Biochemist: The target is a DNA topoisomerase type IA zinc finger domain-containing protein from unclassified Chloroflexota, possibly just one domain: MLCPKDGGELVERKTRKGRTFYACSNYPTCDFTSWRKPLPNPCPACGGLLVYGAKQTAQCIKCETKFPLDELPPRDPEKA

The starting antibody Fv, numbered sequentially along each chain, is: VH: QVQLVQSGAEVKKPGASVKVSCKASGYTFTSYLISWVRQAPGQGLEWMGVIDSDGRTNYAQKLQGRVTMTTDTSTSTAYMELRSLRSDDTAVYYCARTEYPLMDVWGQGTTVTVSS VL: DIQMTQSPSSLSASVGDRVTITCRASEDIGFFLSWYQQKPGKAPKLLIYAADILETGVPSRFSGSGSGTDFTLTISSLQPEDFATYYCQQGKRSPTFGQGTKLEIK

This is the structural model for those sequences.
């Protein structure tokens, strides 16, 4: 998945207690992070990054619009 | 034991530069970042920037152009240089070991006084 | 930058009191929130990270809570060594600190 800030790669990282979060591979130069897992699908409304939300939803971090997961297109398997 | 030991206090005139050192021990230096944080007298904490062991940096926007952070992995030492000093740069300067995104071990602080 | 606002700026309390300090972020920072304790003339000390996880060696009377924009540090029974200034810090982006909360003996 692409970092919304610099176009780099979002990578999974672990805290010392094993809690997962996501960060730009160009950290510290790019400071983008997220506790929420990114989706590969762009936001249908604005093209921004979608992340998983509560109760089977996704939310765009740019426009903040929420979408039910079952209303999004399937994930791109080539990029999974 | 994990420890960060900083260089001693500095007194500078406006327009000068200061370079503070931070020597790490008790851990694998290249596995962590080093952040720099300062605190003016009677004020709160101000993040200055961070450096990784490969020399990549992210500086606070307020300080961009005046600050340079470097590391020497052979001596496990981080450095912070602040140029074109002003009286409002008078502060205690801290280095902190950073396990993204936490500053979990701090140096003892280095007092830098800028006065005419 | 993400603004961090602490409340109160200072408070007086007695040994044994329950103390609550709050921290508000200008945007959703999830759980990317840490608390630090600083005594006069000393470096800050990490108390709590990820909003509610105690750093090793921190007494259990300290606890953190919150997510999103509103966070709380609680000291359940204040001890003499807890009189200090407390800072919150967001770690979602380039770090910023709250302005501090000075906790004084009454």
């Amino acid at each position: 998945m692409l970092c919304p800030k610099d176009g780099g790669e979002l990578v999974e990282r672990k805290t010392r207690k094993g809690r997962t979060f996501y960060a730009c591979s160009n950290y510290p130069t790019c400071d983008f992070t997220s506790w929420r897992k990114p989706l590969p699908n762009p936001c249908p409304a604005c093209g921004g990054l979608l992340v998983y939300g509560a109760k089977q939803t996704a939310q765009c971090i740019k426009c903040e619009t929420k979408f039910p997961l079952d209303e999004l297109p399937p994930r791109d398997p080539e990029k999974a | 034991q994990v420890q960060l030991v900083q260089s001693g206090a500095e007194v500078k005139k406006p327009g000068a530069s200061v370079k503070v050192s931070c020597k790490a021990s008790g851990y694998t230096f290249t596995s962590y970042l080093i952040s720099w944080v300062r605190q003016a007298p009677g004020q709160g904490l101000e993040w200055m920037g961070v450096i990784d062991s490969d020399g990549r940096t992210n500086y606070a926007q307020k300080l961009q152009g005046r600050v340079t952070m470097t590391t020497d992995t052979s001596t496990s030492t981080a450095y912070m240089e602040l140029r074109s000093l002003r009286s409002d740069d008078t502060a205690v300067y801290y280095c902190a070991r950073t396990e993204y995104p936490l500053m979990d071990v701090w140096g003892q602080g280095t007092t830098v006084t800028v006065s005419s | 930058d993400i603004q961090m606002t602490q409340s109160p700026s200072s408070l007086s309390a007695s040994v044994g009191d329950r103390v609550t300090i709050t921290c508000r972020a200008s945007e959703d920072i999830g759980f990317f929130l840490s608390w630090y304790q600083q005594k006069p003339g000393k470096a800050p000390k990490l108390l709590i990270y990820a909003a509610d996880i105690l750093e090793t060696g921190v007494p259990s009377r300290f606890s953190g809570s919150g997510s999103g924009t509103d966070f709380t540090l609680t000291i359940s029974s204040l001890q003499p060594e807890d009189f200090a200034t407390y800072y919150c810090q967001q770690g979602k982006r380039s770090p910023t600190f709250g302005q501090g909360t000075k906790l004084e003996i009454k």

Structural biologist: All structures and binding outcomes here are computed, and none has been measured.

Biochemist: Light Asp52Leu replaces a CDR-L2 salt bridge partner of target Arg19. Is the prediction better, worse or a tie?

Structural biologist: Worse, with no reliable pose. Leucine cannot pair with arginine, so the lost charge is the likely cause.

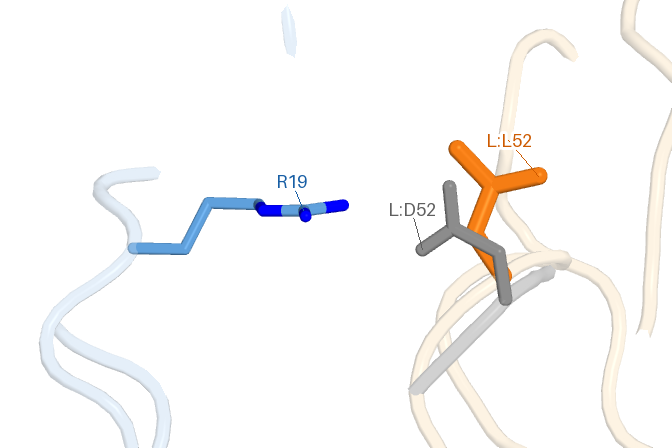
Light Asp52Leu overlaid on the earlier pose near Arg19, with the old side chain gray, the new orange and target residues blue. In every panel, a dashed line is a polar contact in that particular model; only those that persist from model to model count as bonds in the text.

Biochemist: Next is heavy Tyr100Gly/light Arg93Tyr. In CDR-H3, Tyr100 packs against target Phe21, Ala23, Tyr27 and Thr33. In CDR-L3, Arg93 touches target Asp31 and Phe32, hydrogen-bonds to Thr33's backbone and lies near the like-charged Lys5. Would the modelled grip loosen?

Structural biologist: Yes, and the placement becomes uncertain. Removing a well-packed ring could explain it, but the substitutions aren't separated.

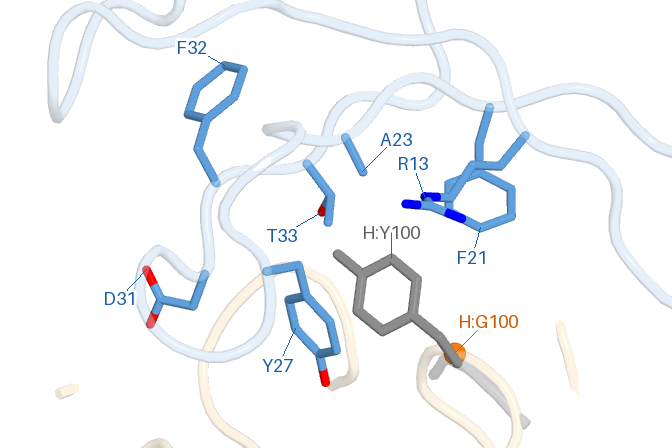
Heavy Tyr100Gly overlaid on the earlier pose, with target Phe21, Ala23, Tyr27 and Thr33.

Biochemist: Light Phe31Leu changes a CDR-L1 ring resting on target Trp35. Does predicted binding go down?

Structural biologist: Yes, it goes down. Without a trustworthy pose, the contacts don't tell us why.

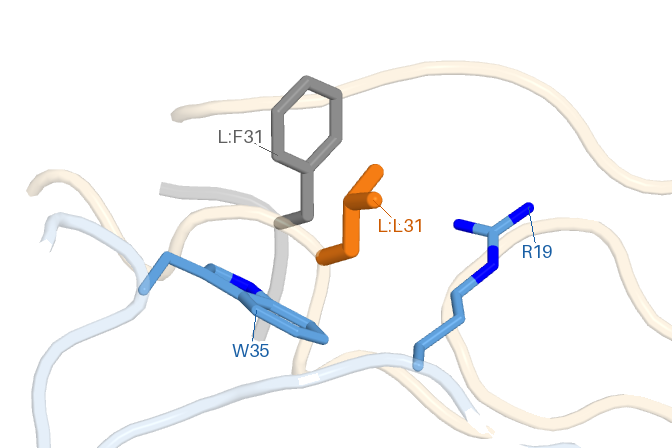
Light Phe31Leu with target Arg19 and Trp35.

Biochemist: Heavy Val50Gln alters a CDR-H2 contact with target Pro28. Is it a predicted stronger binder, a weaker one, or unchanged?

Structural biologist: Weaker, with no settled binding mode. A longer, polar side chain may fit poorly against the proline ring.

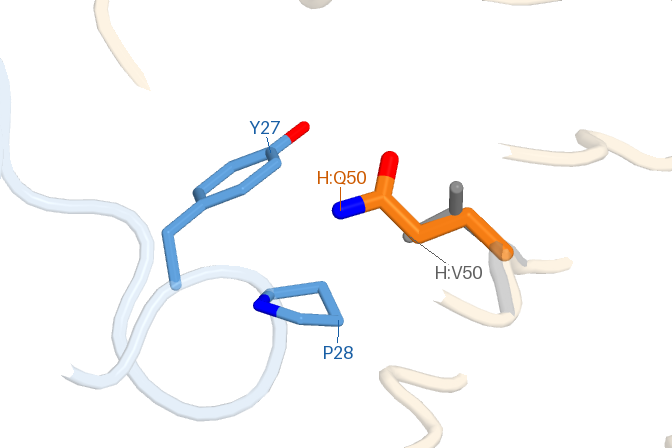
Heavy Val50Gln overlaid on the earlier pose, with target Tyr27 and Pro28.

Biochemist: Heavy Glu99Gln/light Arg93Asn changes a salt bridge partner of target Arg16, plus the arginine lying along target Asp31 to Thr33. How would you tag the prediction?

Structural biologist: Worse, and the complex is poorly defined. Neutralizing Glu99 plausibly costs the ion pair, though Asn93 may contribute.

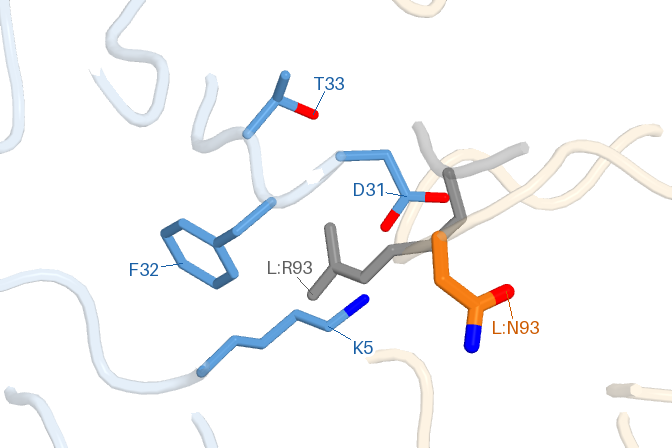
Light Arg93Asn with target Lys5, Asp31, Phe32 and Thr33.

Biochemist: Light Phe32Ile/Arg93Gly removes that same arginine and a CDR-L1 ring packed against target Phe21, Thr33, Ser34 and Trp35. Would it be expected to lose grip?

Structural biologist: Yes, and no dependable pose emerges. Isoleucine's branching near the backbone might fit badly, but neither substitution is isolated.

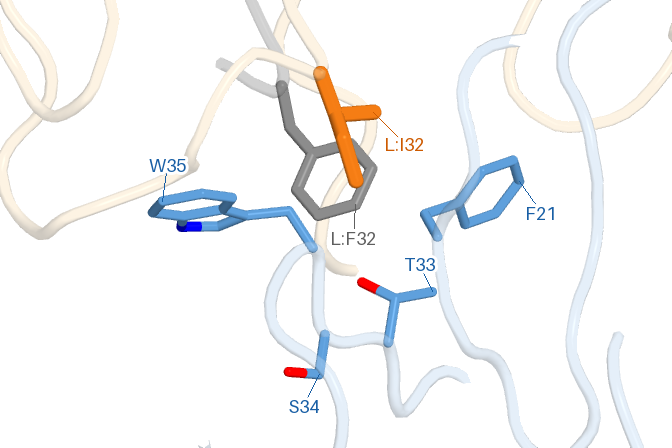
Light Phe32Ile with target Phe21, Thr33, Ser34 and Trp35.

Biochemist: Heavy Val50Asp returns to the valine against target Pro28. Does computed binding fall?

Structural biologist: It falls, without a convincing placement. Both polar replacements suggest this spot prefers a nonpolar side chain.

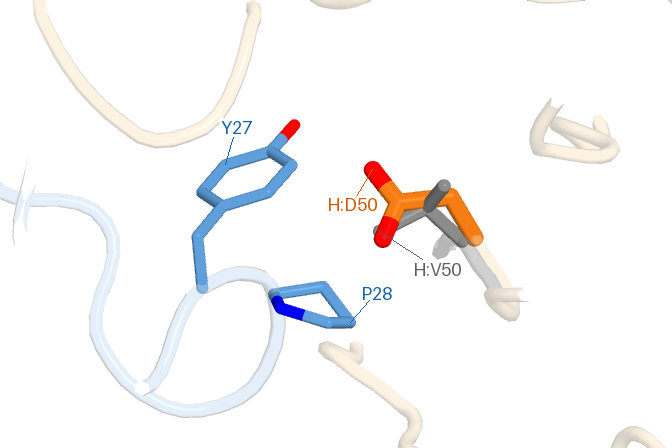
Heavy Val50Asp overlaid on the earlier pose, with target Tyr27 and Pro28.

Biochemist: Heavy Pro101Lys replaces a CDR-H3 residue with no steady target contact. Which predicted bin: stronger, weaker or no change?

Structural biologist: Stronger, making it the best design so far. Lys101 packs against target Tyr27 and Asp31, hydrogen-bonding to Tyr27 through its own backbone and to Asp31's backbone. Heavy Tyr100 gains a bond to target Arg13, and light Asp28 and Lys92 reach target Trp35, although some packing on target Pro28 and Thr33 goes. Lysine offers reach and a backbone NH that proline lacks, which probably helps.

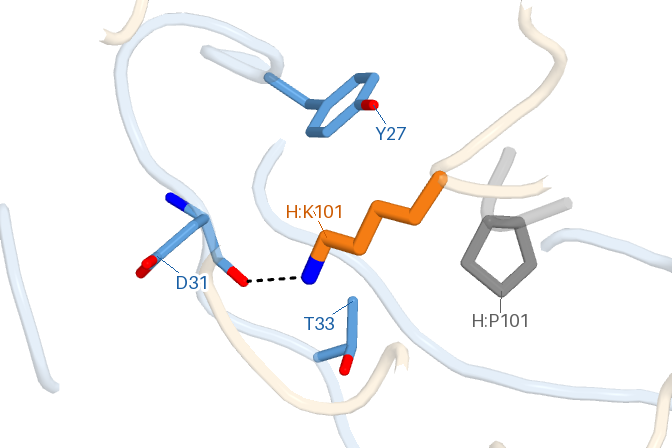
Heavy Pro101Lys with target Tyr27, Asp31 and Thr33.

Biochemist: On that design comes heavy Tyr100Val/light Ser94His. Tyr100 now touches target Arg13, Phe21 and Tyr27, while Ser94 hydrogen-bonds to target Asp31. Better, worse or tied in the prediction?

Structural biologist: Far worse, with no credible pose. Valine lacks tyrosine's reach and hydroxyl, and histidine may crowd serine's place; either could matter.

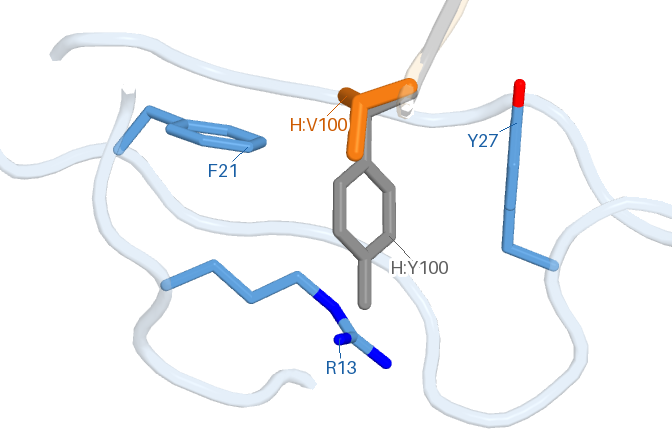
Heavy Tyr100Val with target Arg13, Phe21 and Tyr27.

Biochemist: Light Phe31Lys replaces a ring now touching target Arg19 and Trp35. Would the predicted hold weaken?

Structural biologist: Yes, and the pose is unresolved. A positive charge beside target Arg19 may be unfavorable.

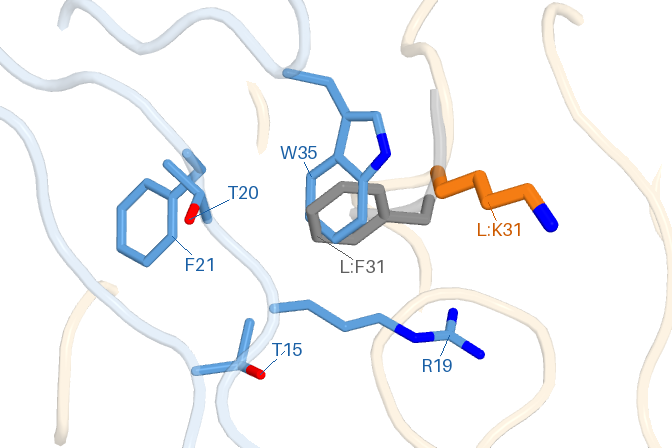
Light Phe31Lys with target Arg19, Phe21 and Trp35.

Biochemist: Now heavy Thr57Phe/light Lys92Leu. Thr57 grazes target Pro28 and Thr29; Lys92 packs on target Trp35, and its backbone bonds to Thr33. Does modelled binding drop?

Structural biologist: No, it rises, and both substitutions carry forward. Their contacts stay the same, while heavy Asn58 gains a hydrogen bond to target Thr29's backbone. Leucine may suit the tryptophan better, but the credit can't be divided.

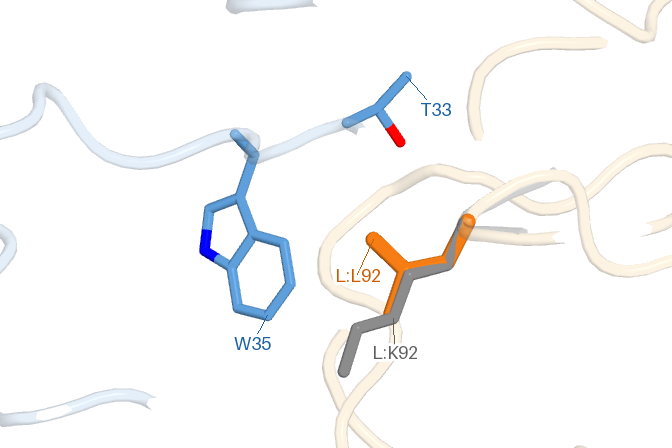
Light Lys92Leu with target Thr33 and Trp35.

Biochemist: Light Phe32Asp swaps the ring against target Phe21 and Thr33 to Trp35 for an acid. Stronger, weaker or unchanged, as computed?

Structural biologist: Weaker. Asp32 hydrogen-bonds to target Trp35 and packs there, but loses the other three contacts, and heavy Asn58 and Lys101 each lose a hydrogen bond. A small charged group probably covers this largely nonpolar patch poorly.

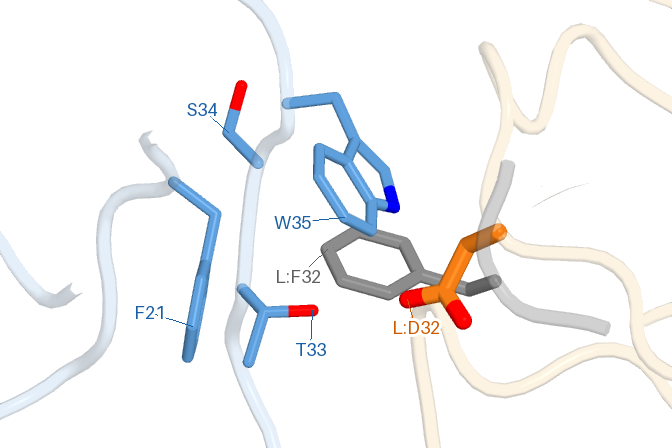
Light Phe32Asp with target Phe21, Thr33, Ser34 and Trp35.

Biochemist: Light Phe31Gly/Leu92Ile changes two residues packed on target Trp35, which also contact target Arg19 and Thr33 respectively. What's the predicted tag?

Structural biologist: About a tie, so neither is kept. Gly31 only brushes target Trp35, and Ile92 keeps just the backbone bond to Thr33, while light Ile53 picks up target Arg19. So the ring at 31 seems dispensable here, and lost packing alone doesn't explain the leucine and lysine results.

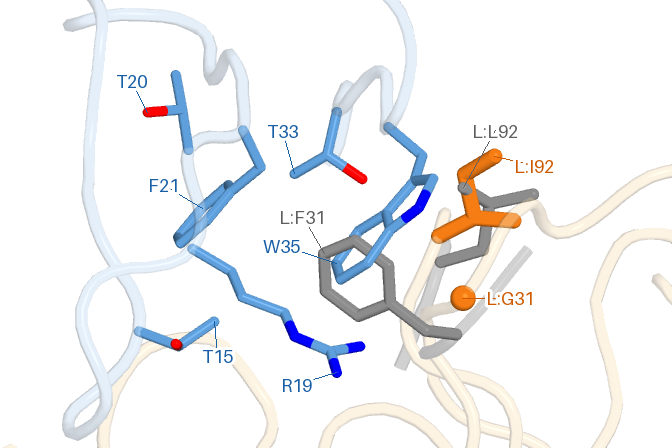
Light Phe31Gly/Leu92Ile with target Arg19, Thr33 and Trp35.

Biochemist: Light Ile53Glu changes a CDR-L2 residue lying against target Lys17. Would the computed grip slacken?

Structural biologist: No, it tightens, giving a new best design so far. Glu53 retains that packing, hydrogen-bonds to target Thr15 and forms a salt bridge with Arg19. Heavy Lys101 gains a bond to target Thr33, while heavy Asn58 loses its bond to Thr29. An acid likely complements this basic stretch.

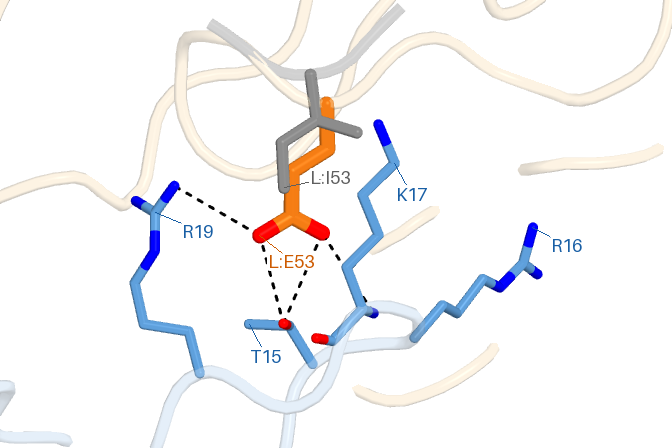
Light Ile53Glu with target Thr15, Arg16, Lys17 and Arg19.

Biochemist: Next is light Phe32Leu/Arg93Gly. Phe32 still touches target Phe21 and Thr33 to Trp35; Arg93 packs on target Phe32 and bonds to Thr33's backbone. Does predicted binding decline?

Structural biologist: No, it improves, and both are kept. Leu32 packs on target Thr33 and Trp35, and Gly93 hardly touches Asp31. Heavy Asn58 regains its bond to target Thr29, while light Ser94 loses one to Asp31. These contacts don't readily explain the gain. Leucine may fit better than the earlier isoleucine, but the background has changed too.

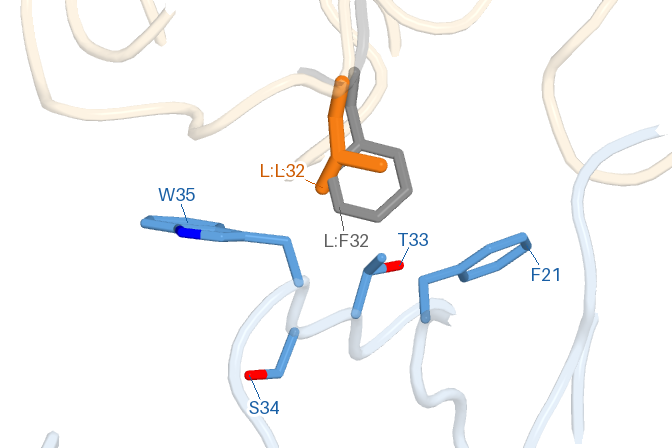
Light Phe32Leu with target Phe21, Thr33, Ser34 and Trp35.

Biochemist: Take heavy Tyr100Pro/Asp104Pro. Tyr100 packs against target Arg13, Phe21, Ala23, Tyr27 and Thr33, with hydrogen bonds to Thr33 and Phe32's backbone. Asp104 pairs with target Arg16. Which bin does the prediction choose?

Structural biologist: Much weaker. Pro100 touches only target Tyr27, and Pro104 makes no lasting contact. Losing both the ring and the salt bridge probably hurts, and two prolines may distort CDR-H3.

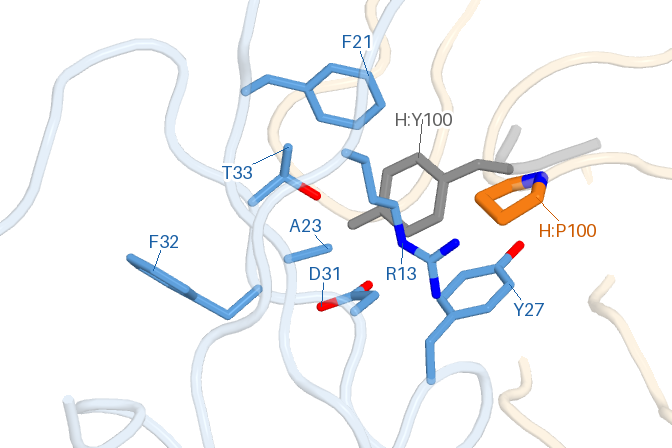
Heavy Tyr100Pro with target Arg13, Phe21, Ala23, Tyr27 and Thr33.

Biochemist: In heavy Arg56Asn/light Asp28Pro, Arg56 rests on target Pro28 and Asp28 on target Trp35. Better, worse or tie, as modelled?

Structural biologist: Roughly a tie, so neither carries forward. Both replacements keep those contacts, suggesting that neither charge is essential.

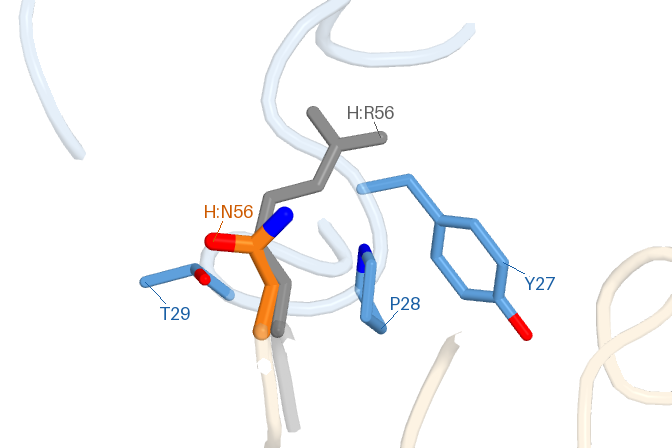
Heavy Arg56Asn with target Tyr27, Pro28 and Thr29.

Biochemist: Which design is best overall?

Structural biologist: The one with heavy Thr57Phe/Pro101Lys and light Phe32Leu/Ile53Glu/Lys92Leu/Arg93Gly, predicted to be far better than the start, with a confidently modelled interface: VH: QVQLVQSGAEVKKPGASVKVSCKASGYTFTSYLISWVRQAPGQGLEWMGVIDSDGRFNYAQKLQGRVTMTTDTSTSTAYMELRSLRSDDTAVYYCARTEYKLMDVWGQGTTVTVSS VL: DIQMTQSPSSLSASVGDRVTITCRASEDIGFLLSWYQQKPGKAPKLLIYAADELETGVPSRFSGSGSGTDFTLTISSLQPEDFATYYCQQGLGSPTFGQGTKLEIK

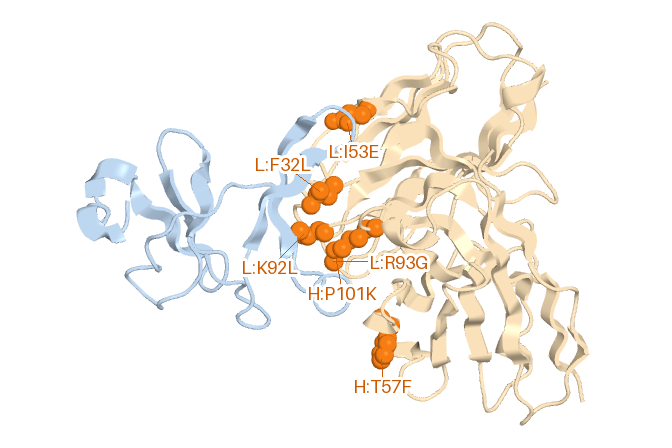
The final complex, target pale blue and binder pale orange, with side chains differing from the start as orange spheres.

Biochemist: What does this target want from a binder?

Structural biologist: The predictions favor acids facing its basic stretch: light Asp52 and Glu53 for target Arg19, and heavy Glu99, heavy Asp104 and light Glu55 for target Arg16. They favor heavy Lys101 along target Tyr27 and Asp31, and a large aromatic at heavy 100, although that tyrosine is only ever replaced alongside another residue. Leucines at light 32 and 92 suit target Thr33 and Trp35, while heavy 56 and light 28 appear tolerant, and light 93 can do without arginine.

They argue against stripping the acids, polar residues at heavy 50, aspartate at light 32, leucine or lysine at light 31, and the paired prolines at heavy 100 and 104.